Designing a minibinder for a bacterial protein export chaperone

The target, a protein export chaperone from Candidatus Pelagibacteraceae, or possibly one domain of it: MTDLNKDYEVVAKYIKDISFEIPDPDCFIDAAQNLGTYATKLDLSSKPFKNNLIELNCKFILEAPEPTKKKIHTEVCLAIVFKIINTKLTTDEVKKLILVKLPTENFSFMKEMVTTIFQKSGFKEFSFTKEVNFEELYNQQFPS

The starting binder, 63 residues long: QKKRSSLDPSAPIYVRVRFFPDDDDTEVEFELRASKGGFSEEERRLFDAFFEAWYRRFLEERQ

Modelled complex:
Amino acid sequence: MTDLNKDYEVVAKYIKDISFEIPDPDCFIDAAQNLGTYATKLDLSSKPFKNNLIELNCKFILEAPEPTKKKIHTEVCLAIVFKIINTKLTTDEVKKLILVKLPTENFSFMKEMVTTIFQKSGFKEFSFTKEVNFEELYNQQFPS
Amino acid sequence: QKKRSSLDPSAPIYVRVRFFPDDDDTEVEFELRASKGGFSEEERRLFDAFFEAWYRRFLEERQ
Repeated sequence: MTDLNKDYEVVAKYIKDISFEIPDPDCFIDAAQNLGTYATKLDLSSKPFKNNLIELNCKFILEAPEPTKKKIHTEVCLAIVFKIINTKLTTDEVKKLILVKLPTENFSFMKEMVTTIFQKSGFKEFSFTKEVNFEELYNQQFPS
Repeated sequence: QKKRSSLDPSAPIYVRVRFFPDDDDTEVEFELRASKGGFSEEERRLFDAFFEAWYRRFLEERQ
């Protein structure tokens, strides 16, 4: 903790869901040959919780371009529950907290989880090196 | 680089943002786009108007 007059406080952070399945050898073989075509999606959802909390769900989704039962569908969802301490934060500041700061701080953890799942599941050379610059993405949506 | 057992490092990550109003679990969805300069001016205004209402409602319901 580096801020004595906090604007917000994260009160809980936990893995809400992990979904990963390889039901048969054909699914494994197909994925071993085609993971390069899989899409990576990040779903950031915000939901009020009780009177003073916000639940931010950061969900990583990896799926084939043509999803079927023979394709691996992977989801890892991290829930970040926080409260706004400084109610004088502007809407722009809260928008950046949700869309930039919290996702940025937790992105590498999510990548590591997905990487570990795949490497431990038989894809020993699996790598996920793509980065997201959330601040640049934000500025592209909301130019000053 | 290769189509084998690794994700394509040059492929984009598709980012979606959703918000849930308190009272009906209806979600509102926005797609963030990097490759086309982001939101149009109209989309940005709609997002900002929605977000302002969403956060104001949250603050009012804190008691």

The binder's first strand pairs with the target strand running from T40 to S46. Its helix lies across target I54, V94, K95, I98 and F142, and its N-terminal loop reaches target L35, G36 and F126. All structures and outcomes here come from computation, not from experiment.

Each round mutates the parent sequence, the best binder so far. Mutated positions belong to the binder, and the residues they touch belong to the target.

Round 1. Binder L7 rests against L62, F126 and F128, Y14 lies on K41, and A34 grazes L137 and Q140. Is it true that L7P+Y14L+A34F weakens predicted binding?

Result: No, it is predicted to bind far more strongly, and becomes the parent sequence. P7 and L14 keep their predecessors' partners, while F34 settles against L137 and Q141. The ring plausibly covers surface that alanine leaves open, though no mutation is tested alone.

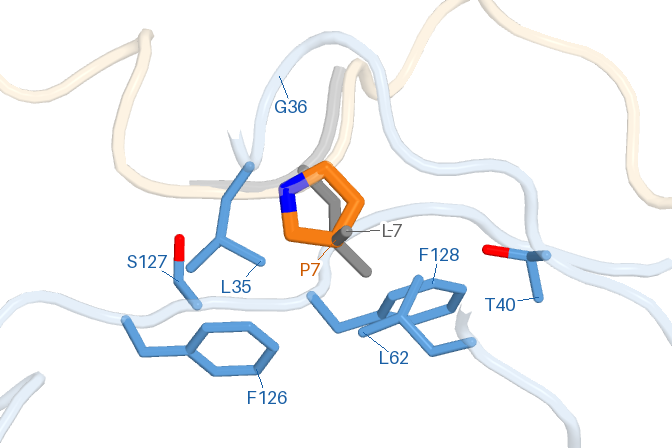
L7P near target L62, F126 and F128, with the old side chain gray, the new one orange and target residues blue. Each close-up shows one of several predicted models, with close polar atoms joined by dashes; the text goes by what most predictions agree on, which may be fewer bonds.

Round 2. Binder F20 touches S45 and K47, D22 skims K47 and P48, and F58 covers N52, L53 and I54. Up, down or flat: where does F20A+D22E+F58N take binding?

Result: Sharply down, in the prediction. E22 gains P48 and a hydrogen bond to the K50 backbone, but A20 loses S45, and N58 lies only against P48. Removing two rings probably sacrifices too much buried surface.

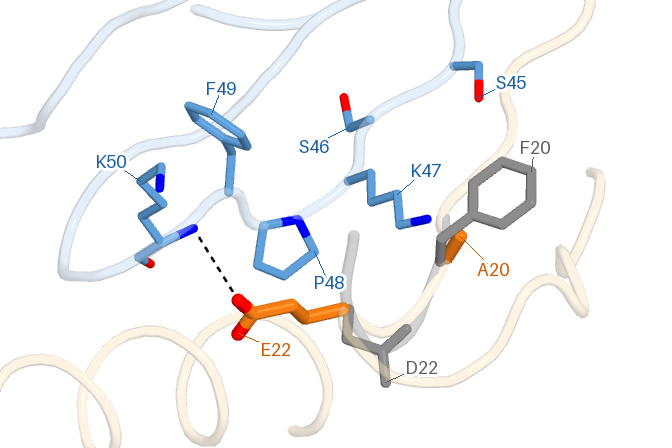
F20A+D22E beside target S45, K47, P48 and K50.

Round 3. Binder I13 contacts T40, F128, K130 and V132; L14 meets K41; F39 meets Q141 and F142; and R62 reaches N52 and the I84 backbone. Suppose we introduce I13L+L14Y+F39L+R62S. What happens?

Result: Predicted binding improves, and this becomes the parent sequence. L13 sits on T40, L42 and V132, the restored Y14 adds A39, L39 keeps both partners, and S62 retains only N52. Binder P9 also engages K130. A better fit around the strand's start may explain the gain.

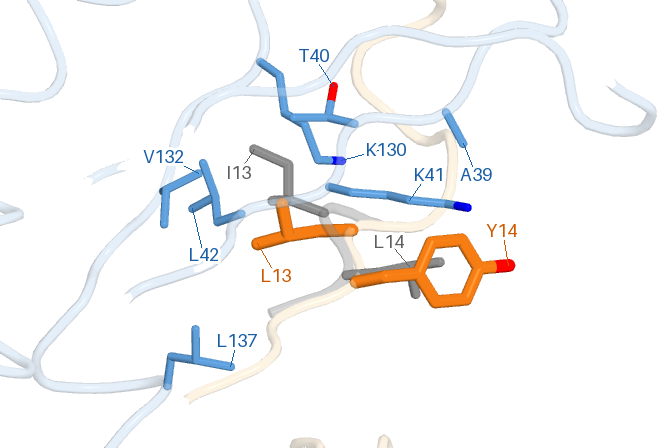
I13L+L14Y among target A39, T40, K41, L42 and V132.

Round 4. Binder R18 forms a salt bridge with D43, F20 touches S45 and K47, and F58 spans N52 to I54. Would a colleague be right to expect poorer binding from R18V+F20D+F58Y?

Result: Yes, predicted binding is much poorer. V18 cannot form the salt bridge, D20 loses S45, and Y58 leaves L53 while hydrogen-bonding to the N52 and I84 backbones. The new polar contacts apparently cannot repay these losses.

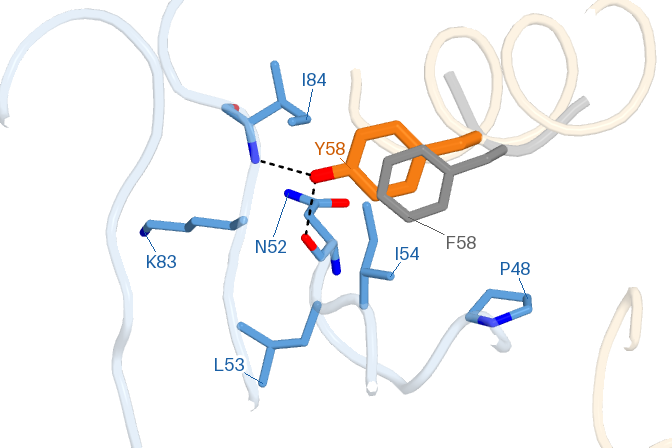
F58Y beside target N52, L53, I54 and I84.

Round 5. Binder D25 pairs its charge with K47, L32 brushes F142, and G38 skims Q140 and Q141. Does D25W+L32V+G38H send binding up, send it down or leave it flat?

Result: Down, as modelled. W25 spreads over S45, K47, E55 and N57, H38 meets Q140, and V32 finds no lasting partner. Losing the salt bridge, along with binder D23's hold on P48 and F49, may outweigh the extra packing.

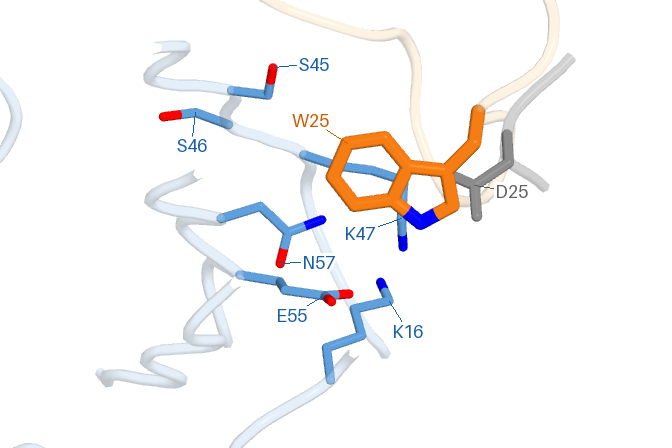
D25W near target S45, K47, E55 and N57.

Round 6. Binder R18 pairs with D43, L39 touches Q141 and F142, and Y55 rests on I84 and V94. What would follow from R18L+L39F+Y55A?

Result: Binding is predicted to weaken. L18 keeps the backbone pairing without the salt bridge, F39 keeps the same neighbours, and A55 meets only T91. The missing charge and the smaller helix side chain are both plausible causes.

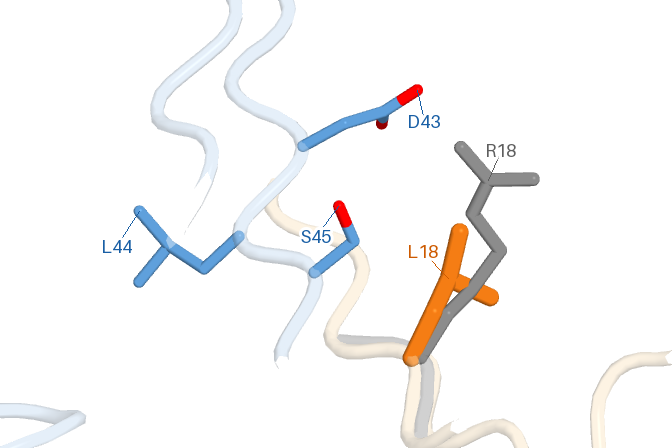
R18L alongside target D43, L44 and S45.

Round 7. Binder R4 touches Q33 and pairs its backbone with L35 and G36, S35 bonds through its backbone to Q141, and F47 contacts K95, L99 and F142. Does R4Y+S35H+F47T bind more poorly than the parent sequence?

Result: No, predicted binding is comparable, and the parent sequence stays. Y4 and H35 preserve those contacts, while T47 keeps only F142. Backbone bonds can survive a side-chain swap, which may explain the tolerance at positions 4 and 35.

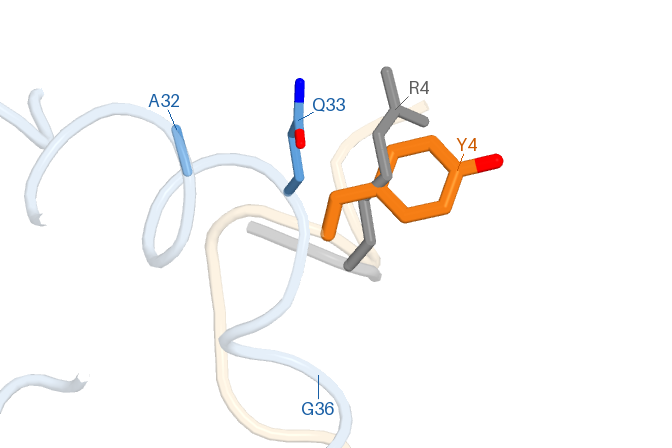
R4Y near target A32, Q33 and G36.

Round 8. Binder P9 holds K130, V15 grazes L42 and L137, F58 covers N52 to I54, and S62 touches N52. Up, down or flat for P9M+V15F+F58H+S62L?

Result: Far down, by prediction. M9 adds F128 but loses the backbone bond to K130, F15 reaches L42, L44 and F134, H58 loses L53, and L62 stays on N52. The more polar ring at 58 may be costly, as may extra bulk at 15.

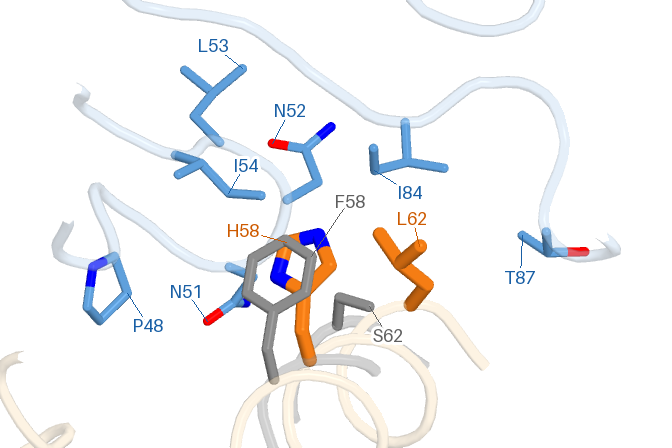
F58H+S62L beside target N52, L53 and I54.

Round 9. Binder S6 hydrogen-bonds to G36 and S127, S10 scarcely reaches K130, and S62 touches N52. If we make S6D+S10K+S62N, how does binding respond?

Result: Little change is predicted, and the mutations are not kept. D6 adds contacts with F126 and S127, K10 remains peripheral, and N62 bonds to the F49, N51 and N52 backbones. Such hydrogen bonds may gain little because they replace bonds to water.

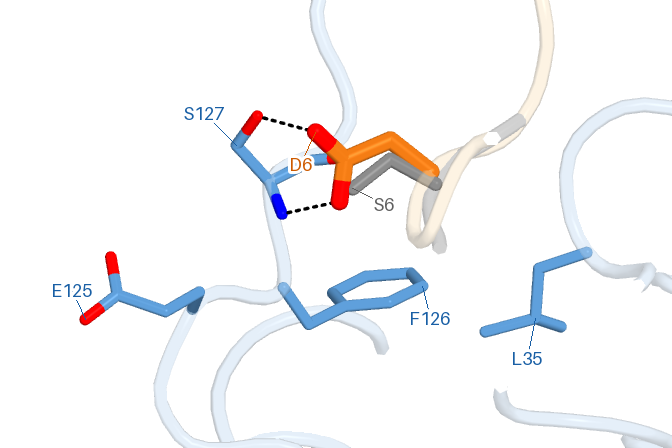
S6D near target E125, F126 and S127.

Round 10. Binder V15 brushes L42 and L137, F51 nestles among T91, V94, K95 and I98, and Y55 meets I84 and V94. A colleague thinks V15I+F51Q+Y55I lowers affinity. Do you agree?

Result: Yes, predicted affinity falls steeply. I15 meets L42 and I55 shifts to T91, V94 and K95, but Q51 retains only K95. A polar amide probably substitutes badly for a ring on this largely hydrophobic patch.

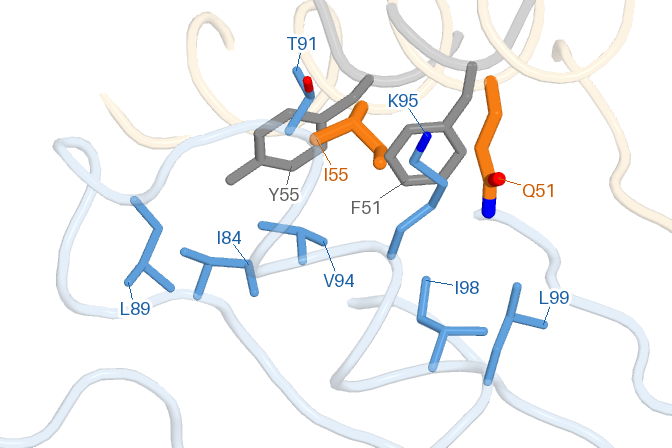
F51Q+Y55I against target T91, V94, K95 and I98.

Round 11. Binder Y14 lies on A39 and K41, R16 forms a salt bridge with D43, F51 covers the V94 and I98 patch, and F58 spans N52 to I54. Is binding up, down or flat with Y14F+R16L+F51A+F58N?

Result: Down by a large predicted margin. F14 loses A39, L16 touches D43 without pairing charges, A51 keeps only K95, and N58 hardly engages. Stripping both helix rings likely matters, although the salt bridge's share cannot be separated.

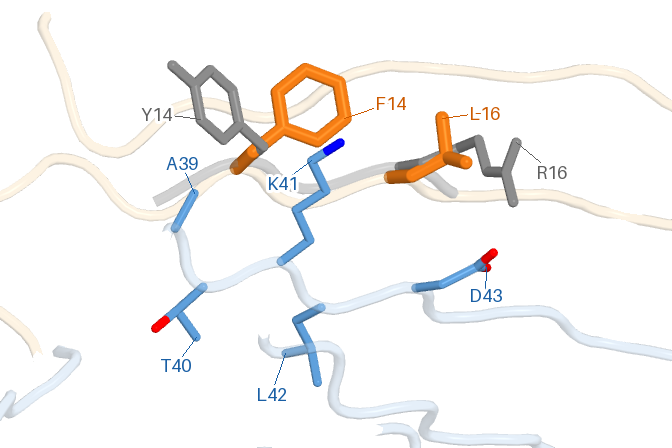
Y14F+R16L along target A39 to D43.

Round 12. Binder L13 touches T40, L42 and V132, F20 touches S45 and K47, and the S35 backbone bonds to Q141. Suppose we try L13I+F20I+S35K. What do you expect?

Result: Modelled binding weakens. I13 trades L42 for F107 and K130, K35 keeps its bond, and I20 loses S45. Binder D23 also loses its backbone bond to P48, so isoleucine at 20 may support this end of the strand less well.

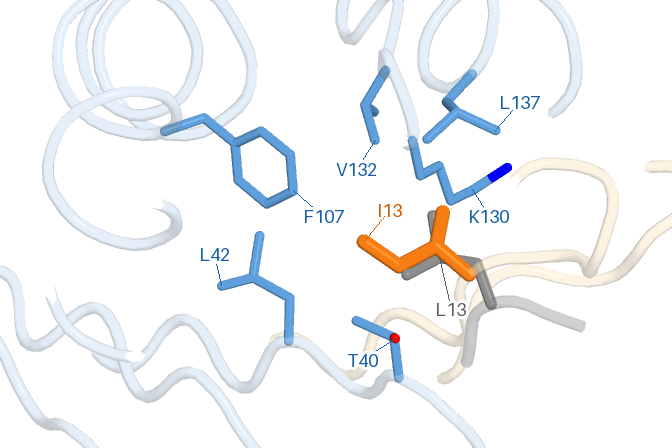
L13I among target T40, L42, F107, K130 and V132.

Round 13. Binder Y14 contacts A39 and K41, R18 pairs with D43, and K36 grazes Q140. Is it true that Y14I+R18F+K36S binds less well?

Result: Yes, according to the prediction. I14 loses A39, F18 lies over D43 and S45, and S36 remains marginal. A third uncharged replacement for R18 accompanies a decline, suggesting that covering D43 is no substitute for balancing its charge.

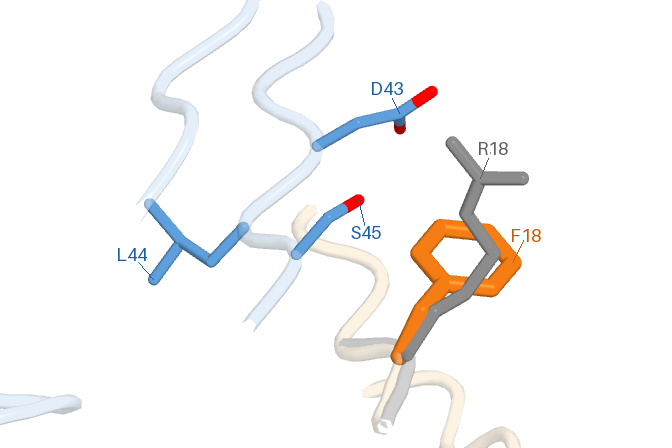
R18F alongside target D43, L44 and S45.

Round 14. Binder R4 touches Q33, L13 meets T40, L42 and V132, D22 skims K47 and P48, and Y55 rests on I84 and V94. What is your call on R4Y+L13F+D22M+Y55L: up, down or flat?

Result: Flat, as computed, so the parent sequence stands. F13 adds F107, K130 and L137, and M22 settles on P48 and F49, while Y4 loses Q33 and L55 loses I84. Gains and losses may cancel, or these positions may simply be tolerant.

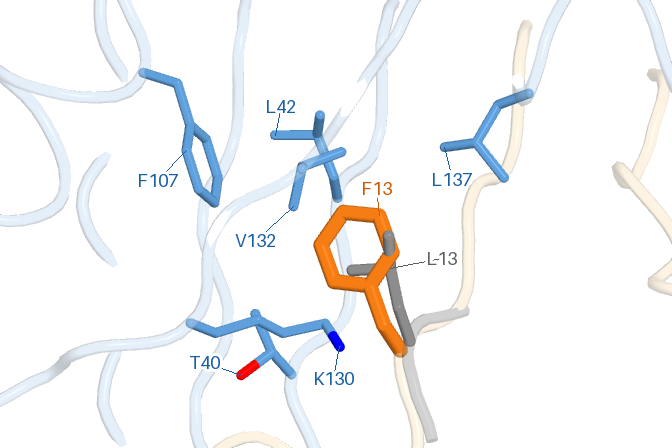
L13F among target L42, F107, K130, V132 and L137.

Round 15. Binder F19 rests on S46, F20 on S45 and K47, and S35 bonds to Q141. What would F19Y+F20T+S35E do to binding?

Result: It is predicted to weaken greatly. Y19 only brushes S46, T20 loses S45, and E35 has no stable contact. Loosening two neighbouring strand residues is a plausible cause, perhaps compounded by the lost Q141 bond.

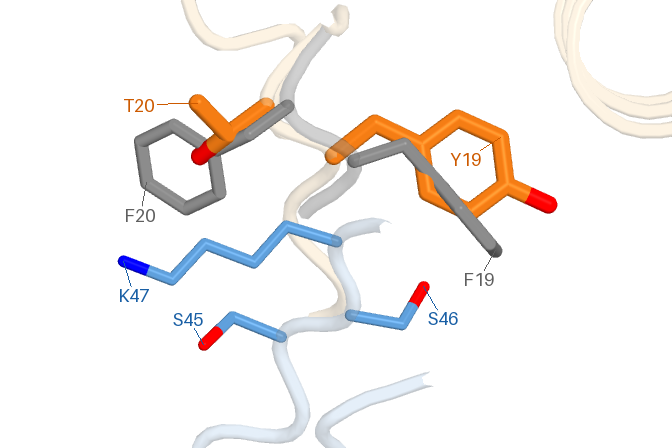
F19Y+F20T beside target S45, S46 and K47.

Round 16. Binder R4 touches Q33, F20 touches S45 and K47, and E61 has no regular partner. Would you side with a colleague who expects weaker binding from R4L+F20I+E61R?

Result: Yes, computed binding is weaker. L4 keeps its backbone bonds but loses Q33, R61 just reaches N51, and I20 again loses S45. Since tyrosine is tolerated at position 4 and position 61 is peripheral, F20I is the likeliest cause.

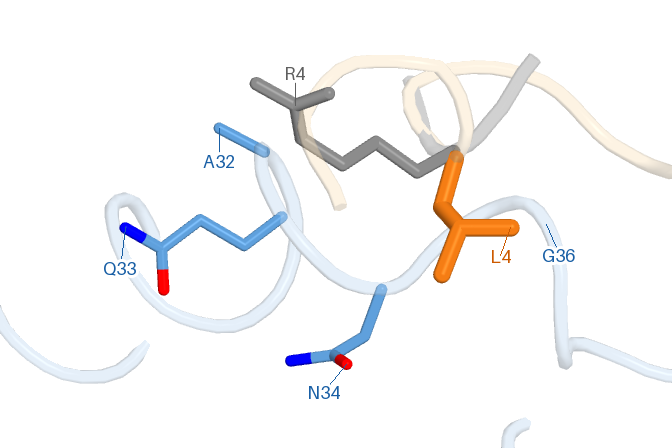
R4L near target A32, Q33, N34 and G36.

The best design overall is the parent sequence from round 3. It carries L7P+I13L+A34F+F39L+R62S, has a confidently modelled interface, and is predicted to bind far better than the start.

Its sequence: QKKRSSPDPSAPLYVRVRFFPDDDDTEVEFELRFSKGGLSEEERRLFDAFFEAWYRRFLEESQ

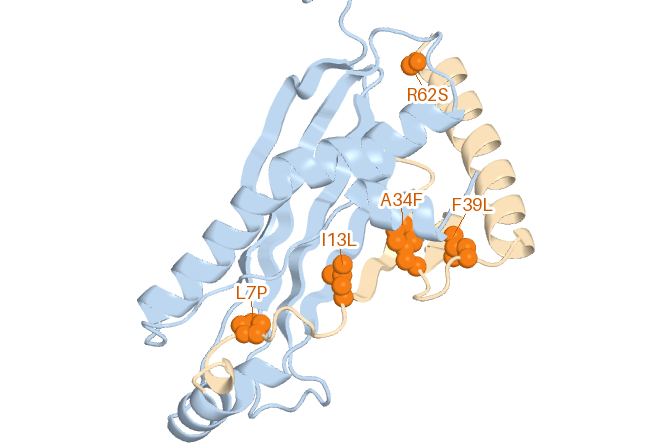
The final complex, with the target pale blue, the binder pale orange and side chains that differ from the start as orange spheres.

What, then, does this target want? Mutations always come in groups here, so the lessons for single positions are inferences. The predictions favor a binder strand paired along target T40 to S46, with arginine at 18, and perhaps 16, facing target D43, and phenylalanine at 20 over target S45 and K47. On the binder's helix they favor phenylalanine at 51, against target V94 and I98, and at 58, against target N52 to I54. Binder P7, L13, Y14 and F34 all appear in improving combinations, with F34 adding packing on target L137 and Q141.

Binder positions 4, 6, 10, 22, 47 and 62 accept at least some substitutions with little predicted effect. The predictions argue against trading the charged residues at 18 and 25 for hydrophobic ones, and against small or polar replacements at 20, 51 and 58. Even isoleucine at 20 and tyrosine at 58 appear only in designs that fare worse, and added contacts at the rim do not seem to compensate for disturbing these rings.